Designing a minibinder against wheat glutathione S-transferase

The target is glutathione S-transferase from Triticum aestivum.

Target sequence: MATAKPILYGAWISSCSHRVRIALNLKGVDYEYKAVNPRTDPDYEKINPIKYIPALVDGDFVLSDSLAIMLYLEDKYPQHPLVPKDIKTKGLDLQIANIVCSSIQPLQGYGVIGLHEGRLSPDESLEVVQRYIDKGFRAIEKLLDGCDSKYCVGDEVHLGDVCLAPQIHAAINRFQIDMTKYPILSRLHDAYMKIPAFQAALPQNQPDAPSAK

Starting binder, the first reference: GEMTPKEREAELSRRAMELYAELLRNRARAEASAGDSSEEARARRRRRTRRIARELLYVLSLLYGQ

Folding the sequences together gives this model.
């Protein structure tokens, strides 16, 4: 019997799903990708009662939250470590990852929720999203001030990079953020786009994204 | 005709994908012409791209609530 591949439930446009795709690709893990709409797919709740995406299914184990999933993958697949060994470097790297995961992506959601509920116009919603991205990107620029390493906390890719890349991609391509305001993040973006694992994880390269000519 | 919820989700998904593709094309066009166009032309592209970004945000909010 073939061993069950891990299954990633997600959506092509979800930046949180994008993070896990990068991590799986960097580790060379063969996985099954299943696209879902967590709001409307009645079969998804049977698999993942909390209905968040991304979710990883590993045999009979179901795990949500992109950061929790990536830490799980780090222990399960120790090849290509994404967590630094040095305690201070690890702390800084996780701080950067968590600024994205807790202080940018969820907070930009106030704009989207306000739009969905009819409290904000589309233009007002975009401005709210842009404001939270700007605040977080400025914080990260300050934390990395003077940094000339290849990636955010050194010359190897870590969880901070894996979280940053989807946030920067969305900032550029969905939210019209001018990246010239963030020179370190701009340099990091250019470095990420040279890595095949990051290229393959791009939203437009996923099976549930249509061919966009 | 009144669409079913499943048909509406499919239409929203197709629309989101079309809008996203247009944003990627507009980014590529802007990068290709960065040194060759007037500020007025660049400003028109930014306004058009912003309208598409706003519409995508709206369509995704209907589709995912996010």
């Amino acid at each position: 019997m073939a061993t069950a591949k891990p299954i990633l439930y997600g959506a092509w446009i979800s930046s949180c799903s994008h993070r896990v795709r990068i991590a799986l690709n960097l580790k060379g893990v063969d996985y099954e990708y299943k696209a879902v709409n967590p709001r409307t797919d009645p079969d998804y709740e049977k698999i993942n009662p909390i209905k968040y995406i991304p979710a990883l299914v590993d045999g009979d184990f179901v795990l949500s939250d992109s950061l929790a999933i990536m830490l799980y993958l780090e222990d399960k697949y120790p090849q290509h470590p994404l967590v630094p060994k040095d305690i201070k470097t690890k702390g800084l790297d996780l701080q950067i990852a968590n600024i994205v995961c807790s202080s940018i992506q969820p907070l930009q959601g106030y704009g989207v929720i306000g739009l969905h509920e009819g409290r904000l116009s589309p233009d007002e919603s975009l401005e709210v999203v842009q404001r939270y991205i700007d605040k977080g990107f400025r914080a990260i620029e300050k934390l990395l001030d003077g940094c000339d390493s290849k990636y955010c906390v050194g010359d190897e890719v870590h969880l901070g990079d894996v979280c940053l890349a989807p946030q920067i991609h969305a900032a550029i391509n969905r939210f019209q953020i001018d990246m010239t305001k963030y020179p370190i993040l701009s340099r990091l973006h250019d470095a990420y786009m040279k890595i095949p694992a990051f290229q393959a994880a791009l939203p437009q390269n996923q099976p549930d994204a249509p061919s966009a000519k | 005709g009144e669409m079913t919820p499943k048909e509406r989700e499919a239409e929203l998904s197709r629309r989101a994908m079309e809008l996203y593709a247009e944003l990627l094309r507009n980014r590529a066009r802007a990068e290709a012409s960065a040194g060759d166009s007037s500020e007025e032309a660049r400003a028109r592209r930014r306004r058009r791209t912003r309208r598409i970004a706003r519409e995508l945000l709206y369509v995704l909010s209907l589709l995912y609530g996010q």

Every structure and effect described here is computed, and none is measured.

What happens when the binder takes Thr49Ser and Leu57Met in its second helix?

Result: Predicted binding is improved, and this variant becomes the reference. Met57 keeps leucine's contacts with target Ser125 and Leu126 and trades Leu115 for Val112 and Phe175, while Ser49 only grazes target Gln176, where threonine rested. Flexible methionine may fit this largely nonpolar patch better, though neither edit is tested alone.

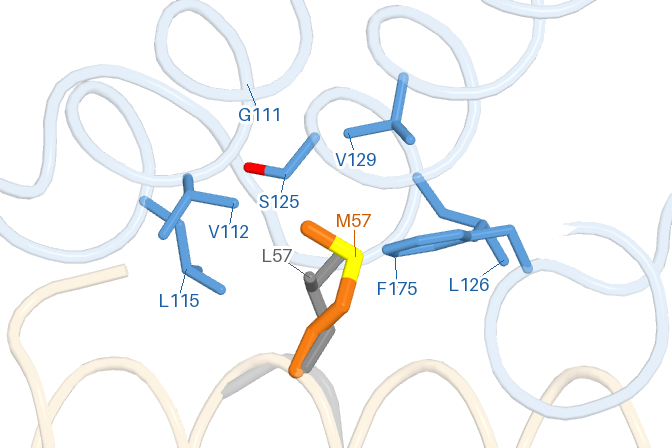
Leu57Met, old side chain gray and new orange, with target residues including Val112, Leu115, Leu126 and Phe175 in blue. Each close-up shows one of several predicted models, with close polar atoms joined by dashes; a bond that most other predictions lack is treated as absent in the text.

How does the binder fare with Met17Phe in the first helix and Leu63Ile in the second?

Result: The pair is computed to be slightly favorable and is kept. Like methionine, Phe17 lies against target Trp12, Ala209 and Pro210, and it also reaches Gln204 and Ser211. Ile63 keeps a backbone hydrogen bond to target Asn37 and adds one to Arg39. An aromatic ring plausibly suits tryptophan and proline neighbors, but either edit could be responsible.

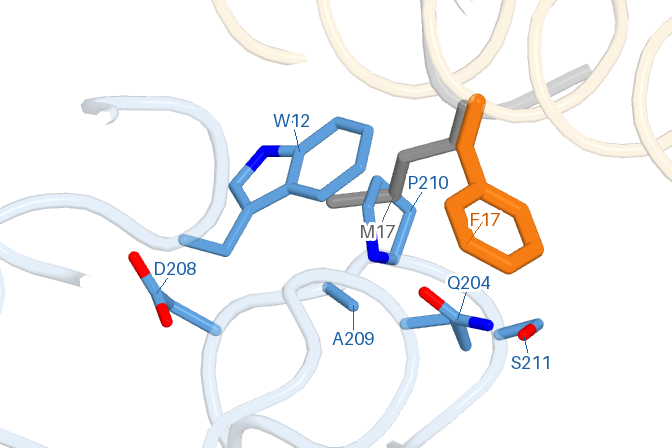
Met17Phe with target Trp12, Gln204, Ala209, Pro210 and Ser211.

What about Leu23Gln in the first helix, with Ala53Val and Tyr58Glu in the second?

Result: Predicted binding is slightly improved, and all three carry forward. Gln23 settles against target Asn173, which leucine only brushed. Val53 extends alanine's contact with target Gln176 to Leu126 and Arg174, and position 58 moves from target Leu115 to Pro122. Valine may fill spare room, while losses elsewhere, such as binder Tyr20 leaving target Arg174, may limit the gain.

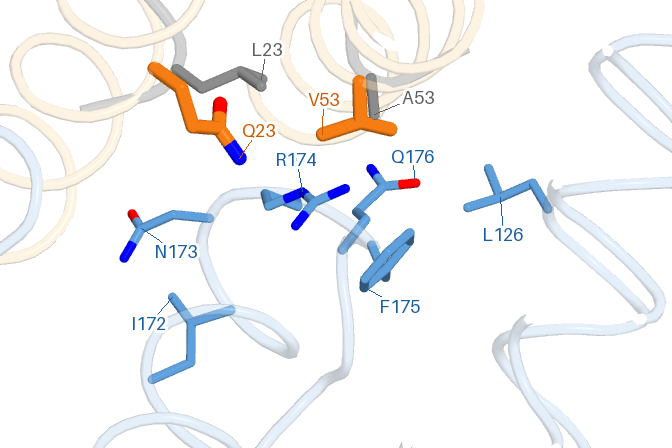
Ala53Val and Leu23Gln with target Leu126, Asn173, Arg174 and Gln176.

What follows from Arg27Phe and Ser61Ile, one in each helix?

Result: Predicted binding is greatly reduced, so the reference stands. There, Arg27 rests on target Ile172 and Ser61 hydrogen bonds to target His116. The variant cannot be placed reliably on the target, so there are no new contacts to explain the loss or assign it to either hydrophobic replacement.

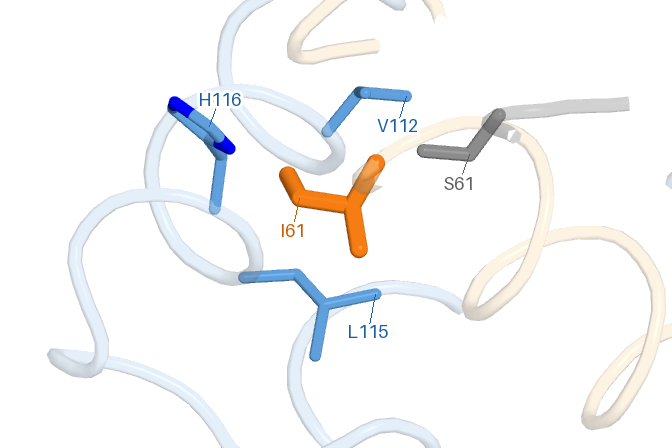
Ser61Ile with target Val112, Leu115 and His116.

Do Ser13Gln in the first helix and Arg46His in the second shift the balance?

Result: Predicted binding is essentially unchanged, and the variant is set aside. Serine hardly reached target Pro210, whereas the longer Gln13 hydrogen bonds to target Trp12. His46 preserves the backbone hydrogen bond to target Gln176. Other contacts come and go, perhaps offsetting the new bond.

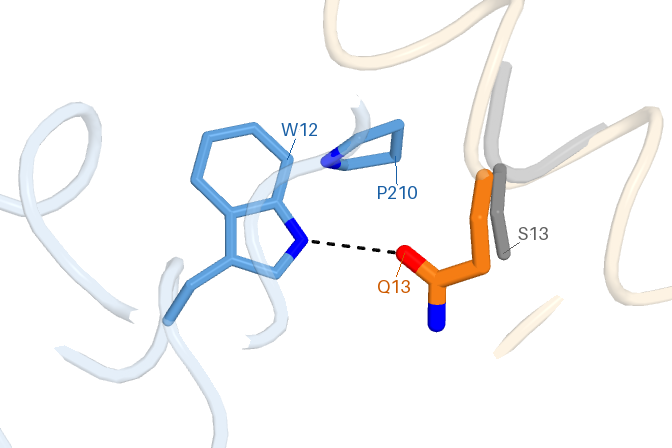
Ser13Gln with target Trp12 and Pro210.

What if the first helix carries Arg15Glu and Arg27Tyr?

Result: This is computed to be strongly unfavorable, and neither edit is kept. In the reference, Arg15 has no lasting target contact and Arg27 meets target Ile172; the variant yields no trustworthy bound arrangement. Removing two arginines and adding a glutamate makes the binder less positive, which might matter, but the cause is unresolved.

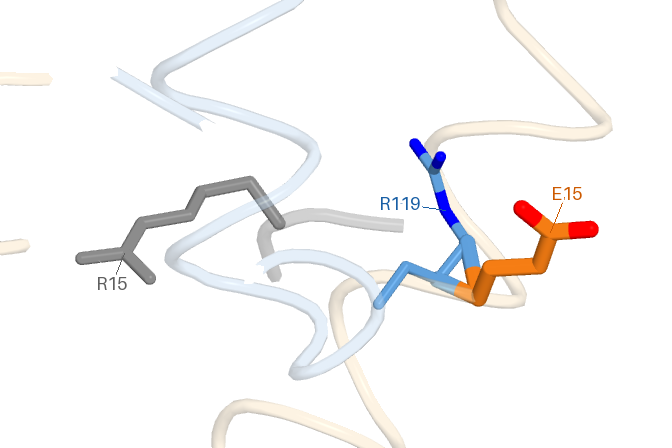
Arg15Glu with target Arg119, the old binder laid onto the new pose.

How does Ser13Gln fare alongside Leu24Gln, also in the first helix?

Result: Predicted binding is improved, giving a new reference. Gln13 again replaces a faint touch on target Pro210 with a hydrogen bond to Trp12. Gln24 only skims target His169, Asn173 and Gln204, whereas leucine sat against Gln204. Elsewhere, binder Arg50 gains a salt bridge to target Glu127, and binder Val53 reaches target Phe175. Since Gln13 brought no net gain with His46, a polar residue at 24 may suit these polar surroundings, or the two glutamines may work together.

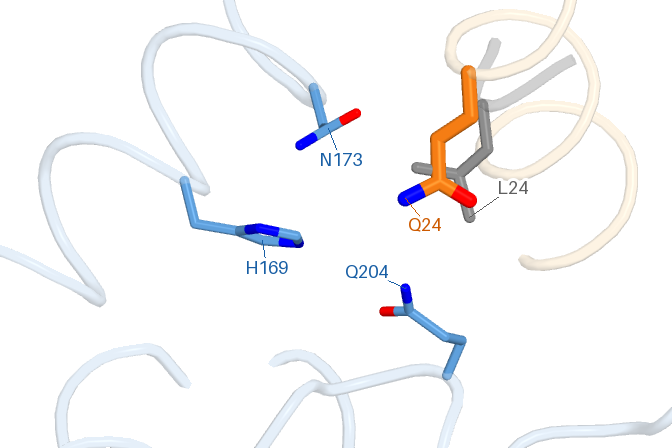
Leu24Gln with target His169, Asn173 and Gln204.

What comes of Glu31Arg in the first helix and Ser61Leu in the second?

Result: The pair is computed to be about neutral and is dropped. Position 31 makes no steady target contact with either charge. Ser61, now against target Tyr110 in the reference, gives way to a leucine against Leu115 and His116 of the target, apparently an even exchange.

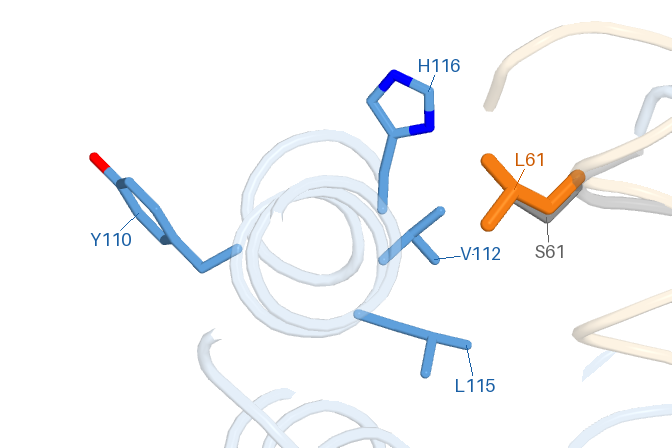
Ser61Leu with target Tyr110, Val112, Leu115 and His116.

And Met3Leu in the opening loop, Glu18Ala in the first helix and Arg46Ser in the second?

Result: With predicted binding about the same, the reference stays. Positions 3 and 18 have no stable target partner before or after. Ser46 retains arginine's backbone hydrogen bond to target Gln176, which suggests that this bond needs no particular side chain.

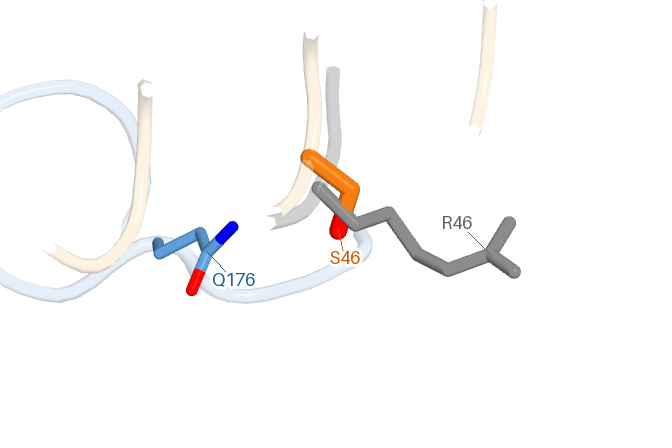
Arg46Ser with target Gln176.

What if Arg46Ser is paired instead with Arg54Lys, further along the same helix?

Result: Predicted binding is effectively unchanged, and neither edit is adopted. Ser46 adds a hydrogen bond to target Gln176 without evident benefit. Lys54 reproduces arginine's packing against target Pro122 and Asp123 and its salt bridge to Asp123, as one might expect when the positive charge is conserved.

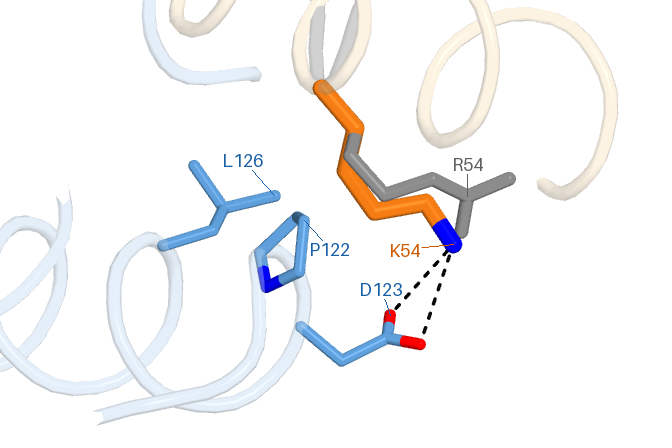
Arg54Lys with target Pro122, Asp123 and Leu126.

Where do Arg27Tyr and Arg54Thr take the design?

Result: They leave predicted binding much as it was, and the reference holds. Tyr27 leans on target Ile172 as arginine did. Thr54 loses the salt bridge but stays against target Pro122 and Asp123 and adds Leu126, which may compensate. Tyrosine can thus be tolerated at 27, so its earlier failure probably involves Arg15Glu or the different reference.

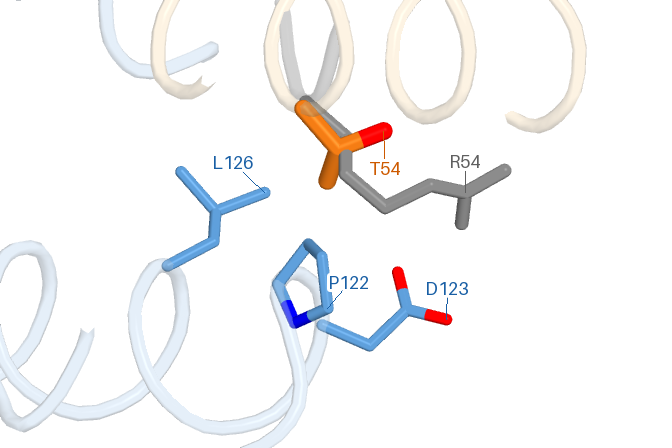
Arg54Thr with target Pro122, Asp123 and Leu126.

How does the second helix respond to Glu58Tyr and Ser61Tyr?

Result: The computed effect is roughly neutral, so both are left behind. Tyr58 gives up glutamate's contact with target Pro122 and scarcely reaches Leu115. Tyr61 leaves target Tyr110 for Val112 and His116, with a hydrogen bond to His116 and a backbone one to Arg39. Losses elsewhere, including the salt bridge from binder Arg50 to target Glu127, may cancel these gains.

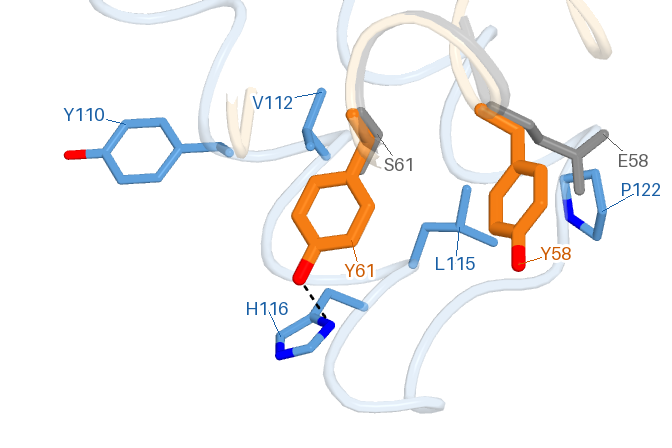
Ser61Tyr and Glu58Tyr with target Tyr110, Val112, Leu115, His116 and Pro122.

What is the effect of Gln13Trp in the first helix with Leu62Gly near the end of the second?

Result: Predicted binding is sharply reduced, and the variant is discarded. Trp13 packs against target Trp12 and Ile13 but forfeits glutamine's hydrogen bond. Gly62 loses the backbone hydrogen bond to target Arg39. Glycine may loosen the helix, or the bulky tryptophan may disturb the fit; this pairing cannot separate the two.

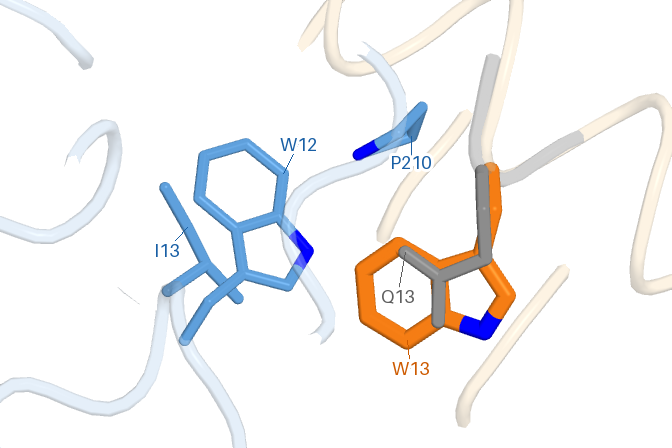
Gln13Trp with target Trp12, Ile13 and Pro210.

What does Phe17Met do in the first helix, together with Gly65Gln in the tail?

Result: Predicted binding is practically unchanged, and the reference is retained. Met17 keeps target Trp12, Gln204 and Pro210, exchanging Ala209 and Ser211 for Ala212. Gln65 forms hydrogen bonds with target Arg39 and His116, which glycine merely grazed. The edits may offset each other, or both may matter little.

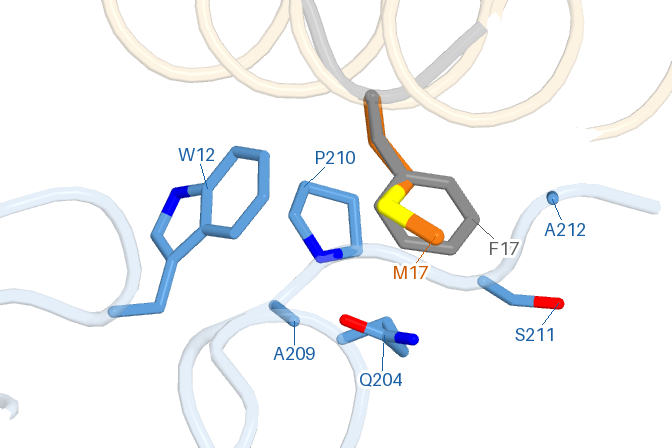
Phe17Met with target Trp12, Gln204, Ala209, Pro210, Ser211 and Ala212.

The best design carries Ser13Gln, Met17Phe, Leu23Gln, Leu24Gln, Thr49Ser, Ala53Val, Leu57Met, Tyr58Glu and Leu63Ile, and its predicted binding is greatly improved over the start.

Final sequence: GEMTPKEREAELQRRAFELYAEQQRNRARAEASAGDSSEEARARRRRRSRRIVRELMEVLSLIYGQ

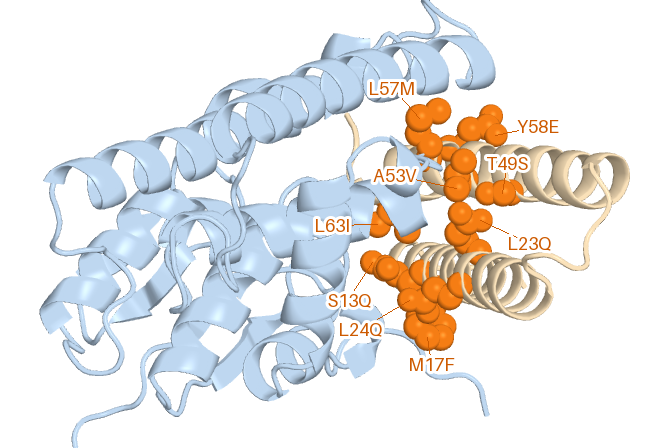
The whole final complex, target pale blue and binder pale orange, with side chains that differ from the start as orange spheres.

What, then, does this target want? In the binder's first helix, the predictions favor large side chains around target Trp12 and Gln204, supplied by Tyr20 and Phe17, with methionine also workable at 17. They favor designs with glutamine at 13, bonding to target Trp12, and at 23 and 24, near target Asn173. Binder Glu9 adds a hydrogen bond to target Asn37.

In the second helix, they favor nonpolar Val53 and Met57 around target Leu126, with a small polar Ser49 beside target Gln176. Binder Arg50 pairs with target Asp123 and Glu127, while the charge at 54 appears dispensable. Binder residues 62 to 64 meet target Asn37 and Arg39, partly through backbone hydrogen bonds. These preferences rest on combined edits, and positions 9, 20, 50 and 64 are never varied.

The predictions disfavor Arg27Phe with Ser61Ile, Arg15Glu with Arg27Tyr, and Gln13Trp with Leu62Gly. These are combinations to avoid, though positions 27 and 61 accept bulky replacements in other variants.